The target is a DUF982 domain-containing protein from Phyllobacteriaceae, and the sequence shown may be one domain of it. The binding site combines strand residues, an adjoining helix and flexible-looking, glycine-rich loops. The binder is a 125-residue nanobody that engages this surface mainly through its CDR3 loop. All structures and binding outcomes here are computed, not measured.

Target sequence: MDTTAFRISVRLSLGGDVVEVDTLNEAAEFLRHWPAARRGPVYTCALKGCEAALGGTMKVEDARRAFESFARITGILVNSRRIAVGPGATGLSFPGTAVRH

Starting nanobody: QVQLVESGGGSVQAGGSLRLSCVASGDTSSIYAMGWFRQAPGKEREGVAALRKSSGSTYYADSVKGRFTVSLDNAKNTVYLQMNSLKPEDTALYYCAATPFKILFGFGEAFASYWGQGTQVTVSA

Predicted complex (target, then binder):
């Protein structure tokens, strides 16, 4: 049993990509790739929450909520019930131009 | 940590073929998908082809469908790009990329965590 797994996945949209984050480790990995210039208080709270939960000093659900809040505040949170899913809408594809590099 | 090394680039006349290789090493069990991007001079980098490691599902940019084929050799942790019927417009620096993230839609640069250094493909008229 994976004790780092989220009860509810957090879905993210960035640069036309949509990914699913299911665990503390995946959330922490995403945060470590977040641009340094955009690492404000909500980023710090989410990362520290995920690290504390990995260390056993915070509940996984509390860290998930902190990560979800980070995603909401930064504008990348996706509501899974509102994503249209049809032939070719899921899986790998090539979205429009990603201008930030 | 994952390292990606491309090979197989070169020069070819229009209508010709090339096969690119990308060898993954390191923590390769963490890779969810691998793919190819390209950047022509003065243009933005664009996705070309991608493959989901677990299922072998493949995806292509419209501009290369029917001409390019991406494939995986799991035993060698190597992804290939077979490029046929090459056009001058295919001239670009080709990059291998990999993501550990579970992609529901897309595979642009935003979630590509690991990159090779690129291999040049030049197609002359």
């Amino acid at each position: 049993m994976d004790t780092t797994a989220f009860r509810i996945s957090v879905r993210l949209s960035l640069g036309g990509d949509v990914v699913e984050v299911d665990t503390l480790n995946e959330a922490a990995e995403f945060l470590r790739h977040w641009p340094a210039a955009r690492r404000g208080p909500v980023y710090t709270c989410a990362l520290k929450g995920c690290e504390a939960a990995l260390g056993g000093t915070m509940k996984v659900e509390d860290a998930r909520r902190a990560f979800e809040s980070f995603a909401r505040i930064t504008g990348i949170l996706v509501n899974s019930r509102r994503i249209a899913v049809g032939p070719g809408a899921t899986g790998l594809s090539f979205p429009g131009t990603a201008v930030r590099h | 940590q994952v390292q990606l090394v491309e090979s197989g680039g070169g020069s070819v006349q229009a209508g010709g073929s090339l096969r690119l290789s990308c060898v993954a090493s390191g923590d390769t069990s963490s890779i969810y998908a691998m793919g190819w991007f390209r950047q022509a001079p003065g243009k933005e980098r664009e996705g070309v082809a991608a493959l989901r490691k677990s299922s072998g599902s493949t995806y292509y940019a419209d501009s290369v469908k029917g001409r390019f084929t991406v494939s995986l050799d799991n035993a060698k942790n190597t992804v290939y790009l077979q490029m046929n019927s090459l056009k001058p417009e295919d001239t670009a620096l080709y990059y291998c990329a990999a993501t550990p993230f579970k992609i529901l839609f897309g595979f642009g640069e935003a979630f590509a965590s690991y990159w090779g250094q690129g291999t040049q493909v030049t197609v002359s008229a």

Numbering runs sequentially along each chain and follows no antibody scheme. Each step makes substitutions in the parent, the best nanobody so far, and is compared with it. Substituted positions lie in CDR3 unless noted.

What does F101L/L104F/G106D do? Binder F101 rests on target V19, E29 and F30. Binder L104 lies against target R11, V18 and E20, with backbone hydrogen bonds to V18 and G91, while binder G106 hydrogen-bonds to target S93.

Result: The variant ranks far lower and has no reliable pose. Three interface positions change together, so none can be singled out.

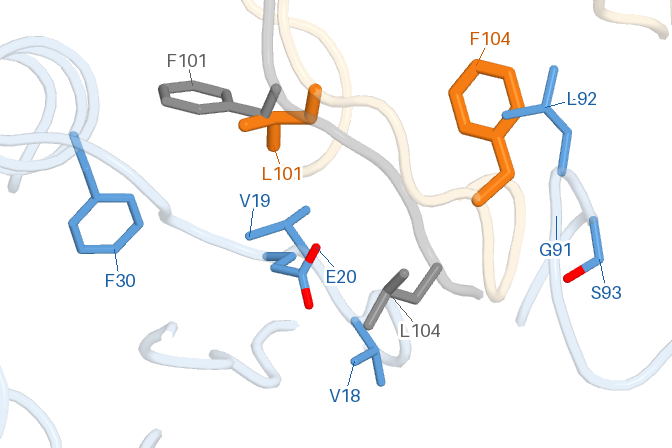
L104F and F101L, overlaid on the parent's pose near target V18, V19, E20 and F30, with old side chains gray, new ones orange and target residues blue. These views use one predicted model apiece and draw its polar contacts as dashes; the text counts only contacts that most of the models share.

How does L104F/F105M/G106D fare? Alongside the contacts just described for L104 and G106, binder F105 touches target V18 and A89 and pairs its backbone with V18.

Result: It underperforms in silico, and its placement is uncertain. Both variants so far share L104F and G106D, which casts suspicion on added bulk at 104 or an acid at 106 without separating them.

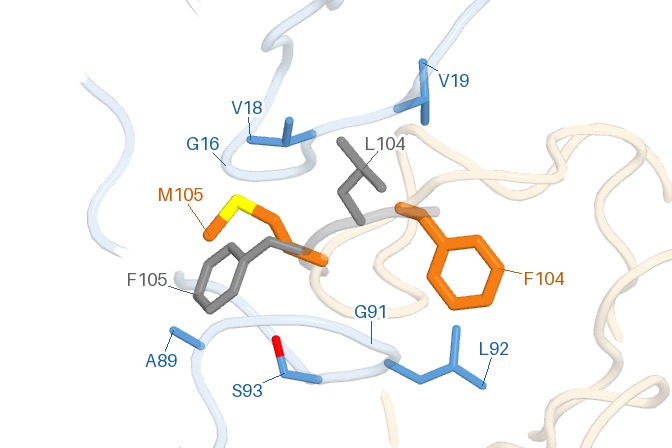
F105M and L104F, overlaid on the parent's pose near target V18, V19, A89 and L92.

What happens with G108Y/Y114H? The backbone of binder G108 hydrogen-bonds to target D17, and binder Y114 only grazes target E29.

Result: The pair ranks lower, with no dependable binding geometry. Tyrosine may crowd a turn suited to glycine, though the histidine could also contribute.

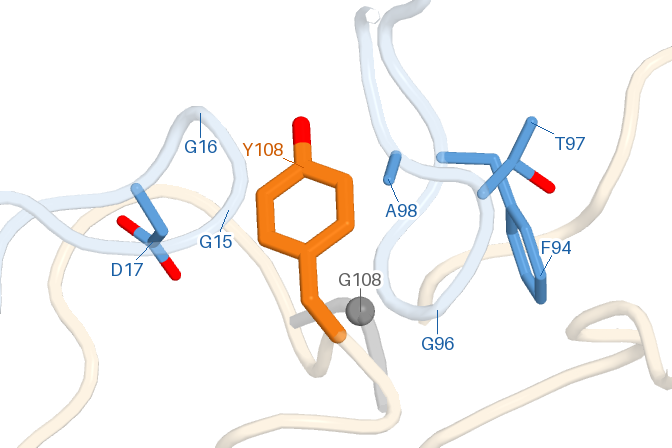
G108Y beside target G15, G16, D17 and F94.

What is the effect of K102R? Binder K102 forms salt bridges with target D22 and E26 and a backbone hydrogen bond with E20.

Result: Arginine underperforms lysine in silico, and the complex is not modelled with confidence. The charge is preserved, so this acidic patch may also care about the size and shape of the group carrying it.

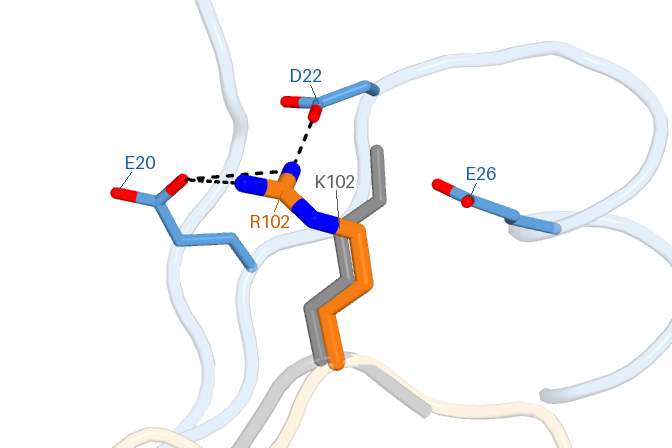
K102R with target E20, D22 and E26.

What about Y59S/K102I? Binder Y59, in CDR2, leans on target L92, and K102 pairs with the target's acidic patch.

Result: This design ranks far lower and yields no trustworthy pose. Serine gives up an aromatic surface and isoleucine cannot form salt bridges, so either could be responsible.

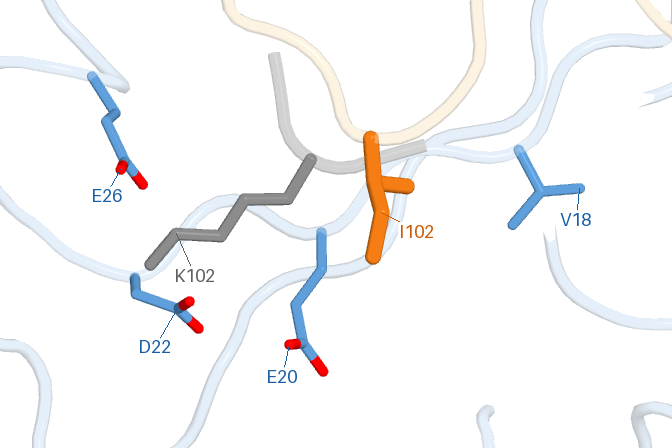
K102I, overlaid on the parent's pose near target E20, D22 and E26.

Where does A50L/F101N/K102H land? Binder A50, in CDR2, touches target F94, while F101 covers target V19, E29 and F30 and K102 reaches target D22 and E26.

Result: It underperforms by a wide margin in silico, without a settled pose. Asparagine is a poor match for a hydrophobic patch and histidine is mostly uncharged at neutral pH, but their effects cannot be separated from that of the larger residue at 50.

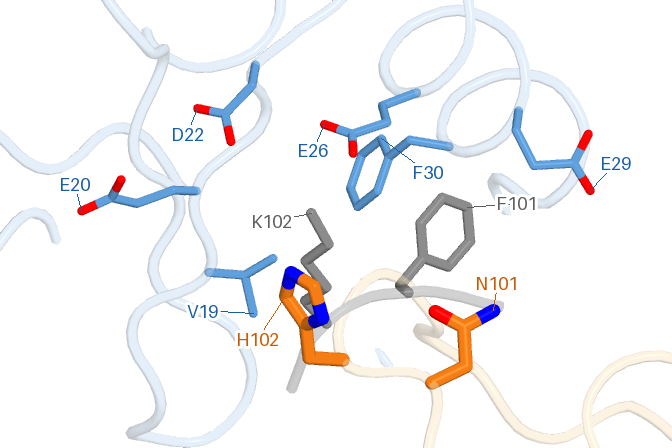
K102H and F101N near target V19, D22, E26 and F30.

What does F107V do on its own? Binder F107 sits against target L92, and its backbone hydrogen-bonds to target D17 and S93.

Result: The design ranks far lower, and no reliable complex emerges. Valine probably covers too little hydrophobic surface, and its branching close to the backbone may disturb the loop.

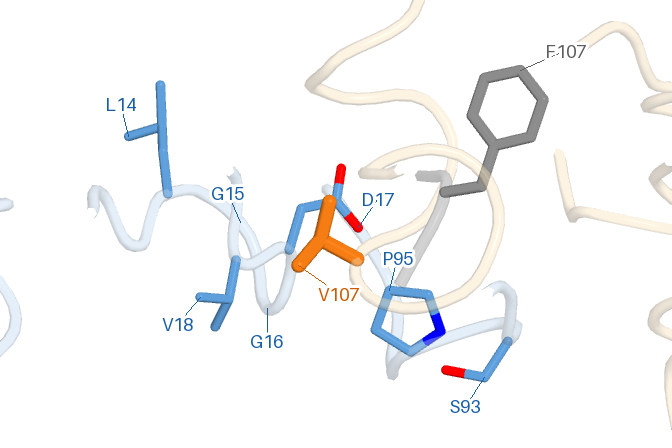
F107V, overlaid on the parent's pose near target L14, D17, S93 and P95.

How does Y59I/K102Y compare? Again the substitutions replace the CDR2 tyrosine on target L92 and the lysine between target D22 and E26.

Result: It ranks much lower, with its position on the target unresolved. Loss of the positive charge is a plausible cause, although Y59 changes too.

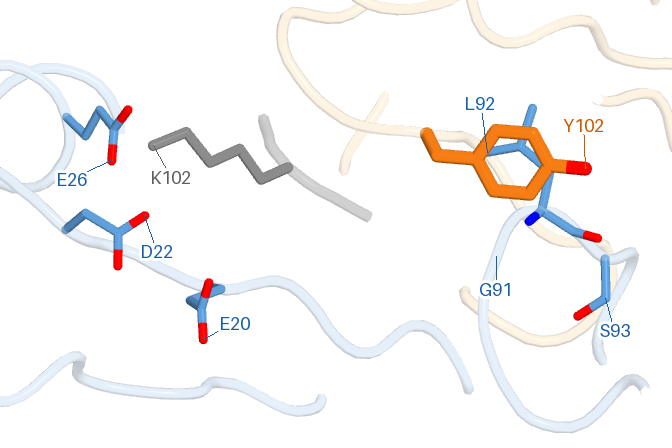
K102Y, overlaid on the parent's pose near target E20, D22 and E26.

What follows from G108N? The parent's glycine meets target D17 through a backbone hydrogen bond.

Result: The variant underperforms in silico and lacks a convincing pose. This substitution stands alone, suggesting that position 108 needs glycine's small size or backbone freedom.

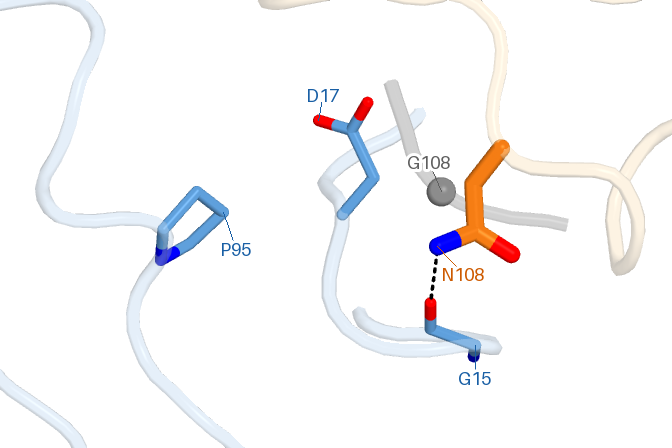
G108N beside target G15, D17 and P95.

And F111M? Binder F111 lies on target L14, D17, V19 and F30.

Result: This variant ranks higher and becomes the parent. M111 keeps the contacts with target L14, D17 and V19 but leaves F30. The contacts alone do not explain the gain, though a slimmer hydrophobic side chain may fit more easily than a ring.

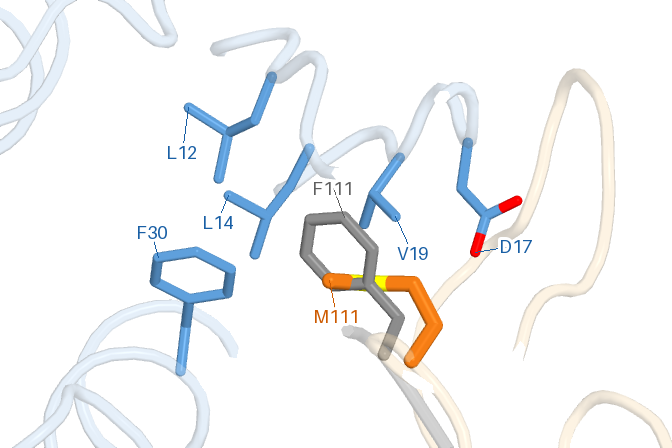
F111M among target L14, D17, V19 and F30.

What does G106F/S113N do to this parent? Binder G106 now just brushes target D17, L92, S93 and F94, and binder S113 touches target H33.

Result: It ranks far lower, and the pose becomes uncertain. Glycine's light contacts need not mean there is room for a ring, but the asparagine may share the blame.

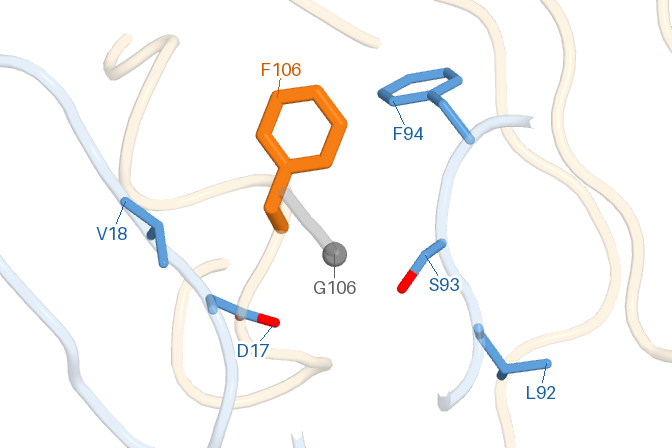
G106F, overlaid on the parent's pose near target D17, L92, S93 and F94.

How does L104T/G108T turn out? Binder L104 contacts target R11, V18 and E20 and pairs its backbone with V18, while G108 bonds to target D17.

Result: The pair underperforms in silico, in a shifted pose. T104 hydrogen-bonds to target V18 and T97 but loses leucine's packing, and T108 bonds to the backbone of target G15 instead of to D17. Binder F105 and F107 also lose backbone bonds, to target V18 and D17 respectively. The new polar contacts apparently fail to make up for these losses.

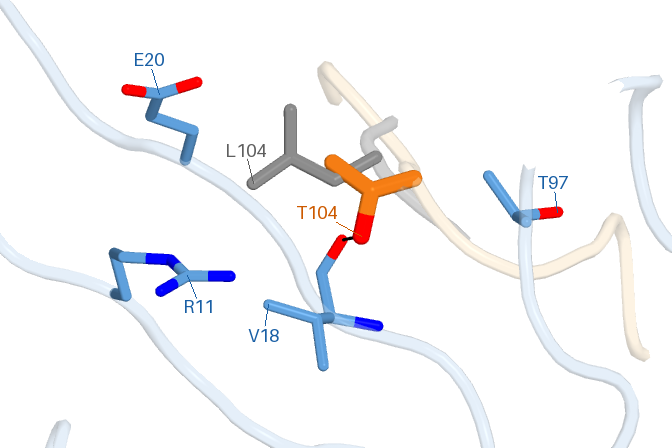
L104T with target R11, V18, E20 and T97.

What comes of L104I/F105T? Binder L104 lies across target R11, V18 and E20, and F105 rests on target V18 and A89. Both make backbone bonds to V18.

Result: The design outperforms its parent in silico, and both substitutions are carried forward. The backbone bonds to V18 survive, and I104 packs against target V18 and E20. As the pose shifts, the backbones of binder E109 and A110 reach target D17 and binder M111 meets target F94, while some packing elsewhere is lost. Isoleucine and threonine are beta-branched and favor extended backbones, which may suit pairing with the target strand, though neither is tested alone.

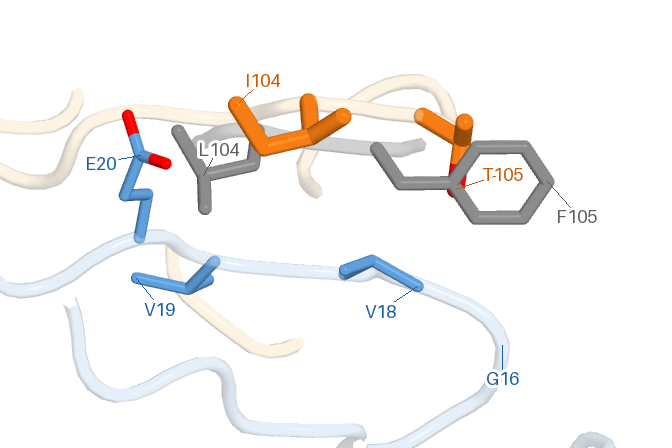
F105T and L104I near target G16, V18, V19 and E20, with the old binder overlaid on the new pose.

How does K102R behave in this background? Binder K102 still forms salt bridges with target D22 and E26, and it packs against E20 and E26.

Result: Here it ranks far lower. Arginine retains the salt bridges and the backbone bond to target E20, but the pose moves. Despite some added packing, binder T105 loses its backbone bond to target V18, and binder F107 and E109 lose theirs to D17. Accommodating the larger group may pull the loop out of position.

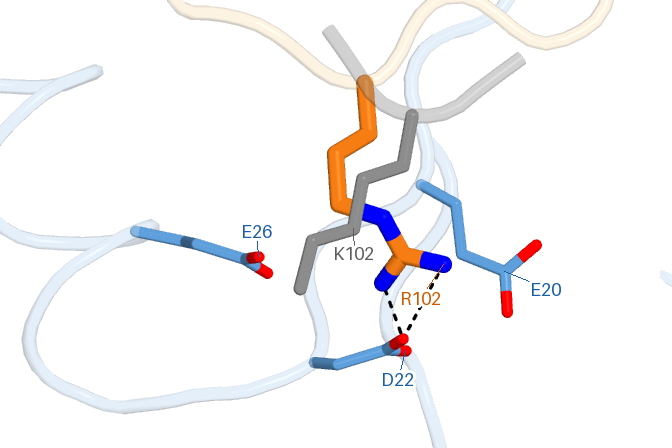
K102R facing target E20, D22 and E26.

What does A110S/M111V/S113L bring? Binder A110 touches target L14 and makes backbone bonds to D17 and F94. Binder M111 lies on target L14, V19, F30 and F94, while S113 makes only glancing contact with target H33 and T97.

Result: The variant ranks far higher and becomes the parent, adopting a different pose. S110 stays on target L14, V111 packs against target D17 and V19, and L113 lies along the target helix at E29 and H33. A compact residue at 111 and more nonpolar surface at 113 may seat the loop better, but the credit belongs to the three substitutions together.

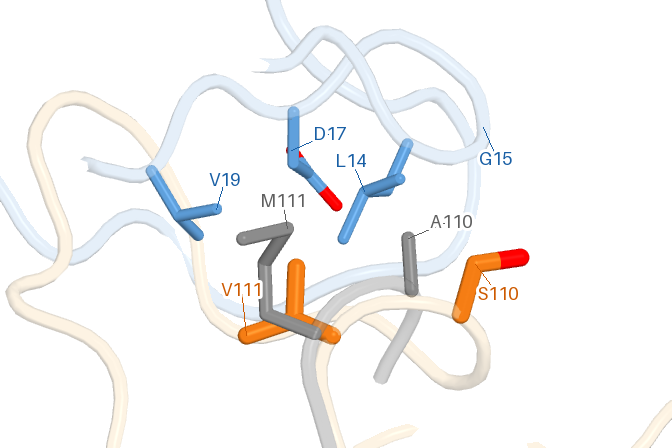
M111V and A110S near target L14, G15, D17 and V19, with the old binder overlaid on the new pose.

What about T105R? Binder T105 pairs its backbone with target V18 and F94, packs against V18 and makes a further hydrogen bond to the V18 backbone.

Result: Arginine ranks lower, and the pose shifts. It keeps the packing and backbone pairing with target V18 and reaches the backbone of G16, but the extra V18 bond and the link to F94 disappear. A short hydroxyl-bearing side chain seems better suited here.

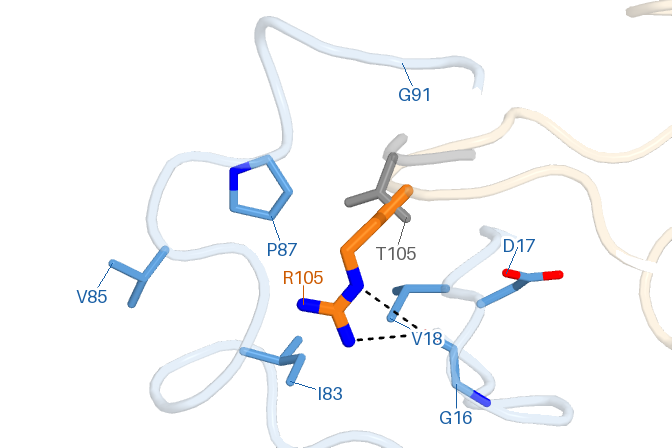
R105, from the substitution T105R, near target G16, D17, V18 and V85.

And how does T105G fare? It removes the side chain of the same threonine, which links target V18 and F94.

Result: It underperforms in silico, so T105 stays. G105 retains only the backbone pairing with target V18. The lost packing and hydrogen bonds, perhaps with added flexibility, probably account for the drop.

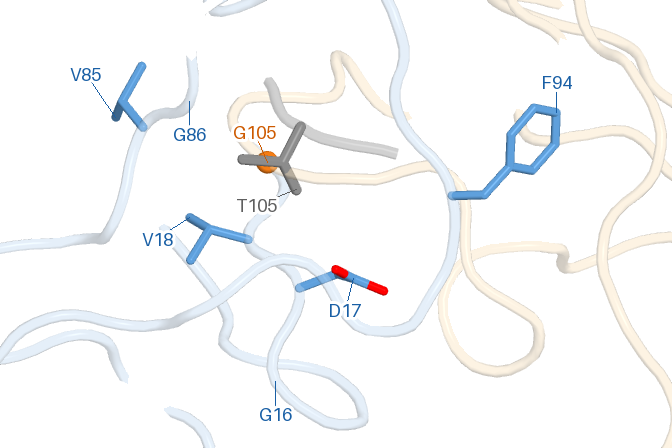
T105G near target G16, D17, V18 and F94.

The best design overall carries L104I/F105T/A110S/M111V/S113L, having passed through methionine at 111. It ranks far higher than the starting nanobody, and its interface is predicted with confidence.

Final nanobody: QVQLVESGGGSVQAGGSLRLSCVASGDTSSIYAMGWFRQAPGKEREGVAALRKSSGSTYYADSVKGRFTVSLDNAKNTVYLQMNSLKPEDTALYYCAATPFKIITGFGESVALYWGQGTQVTVSA

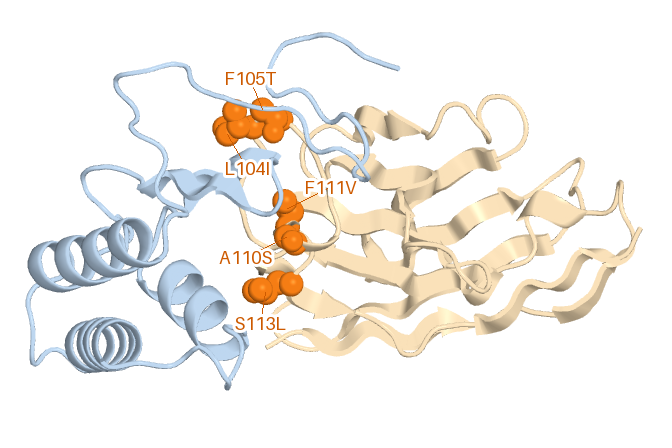
The whole final complex, with the target pale blue, the binder pale orange and the side chains that differ from the start as orange spheres.

What does this target want from a binder? The predictions favor a CDR3 that runs along the target strand, with binder K102, I104 and T105 pairing their backbones with target E20 and V18. They favor a branched hydrophobic residue at 104 and threonine at 105, which beats both arginine and glycine. Lysine is preferred at 102, even over arginine, although its salt bridges are absent from the final pose.

Around that strand, the models favor nonpolar packing. Binder F101 covers target V19, V21, E26 and F30, while binder F107 joins A33, A50, R52, Y59 and I103 around target F94. Small S110 and compact V111 meet target L14, D17 and V19, and binder L113 and Y114 lie against E29 and H33 on the target helix.

The predictions argue against shrinking F107 to valine, replacing K102 or adding a side chain at G108, whose backbone bonds to target D17. Substitutions at Y59, F101 and G106, and phenylalanine or threonine at 104, also appear only in lower-ranking designs, but always alongside other changes, so those cautions are less certain.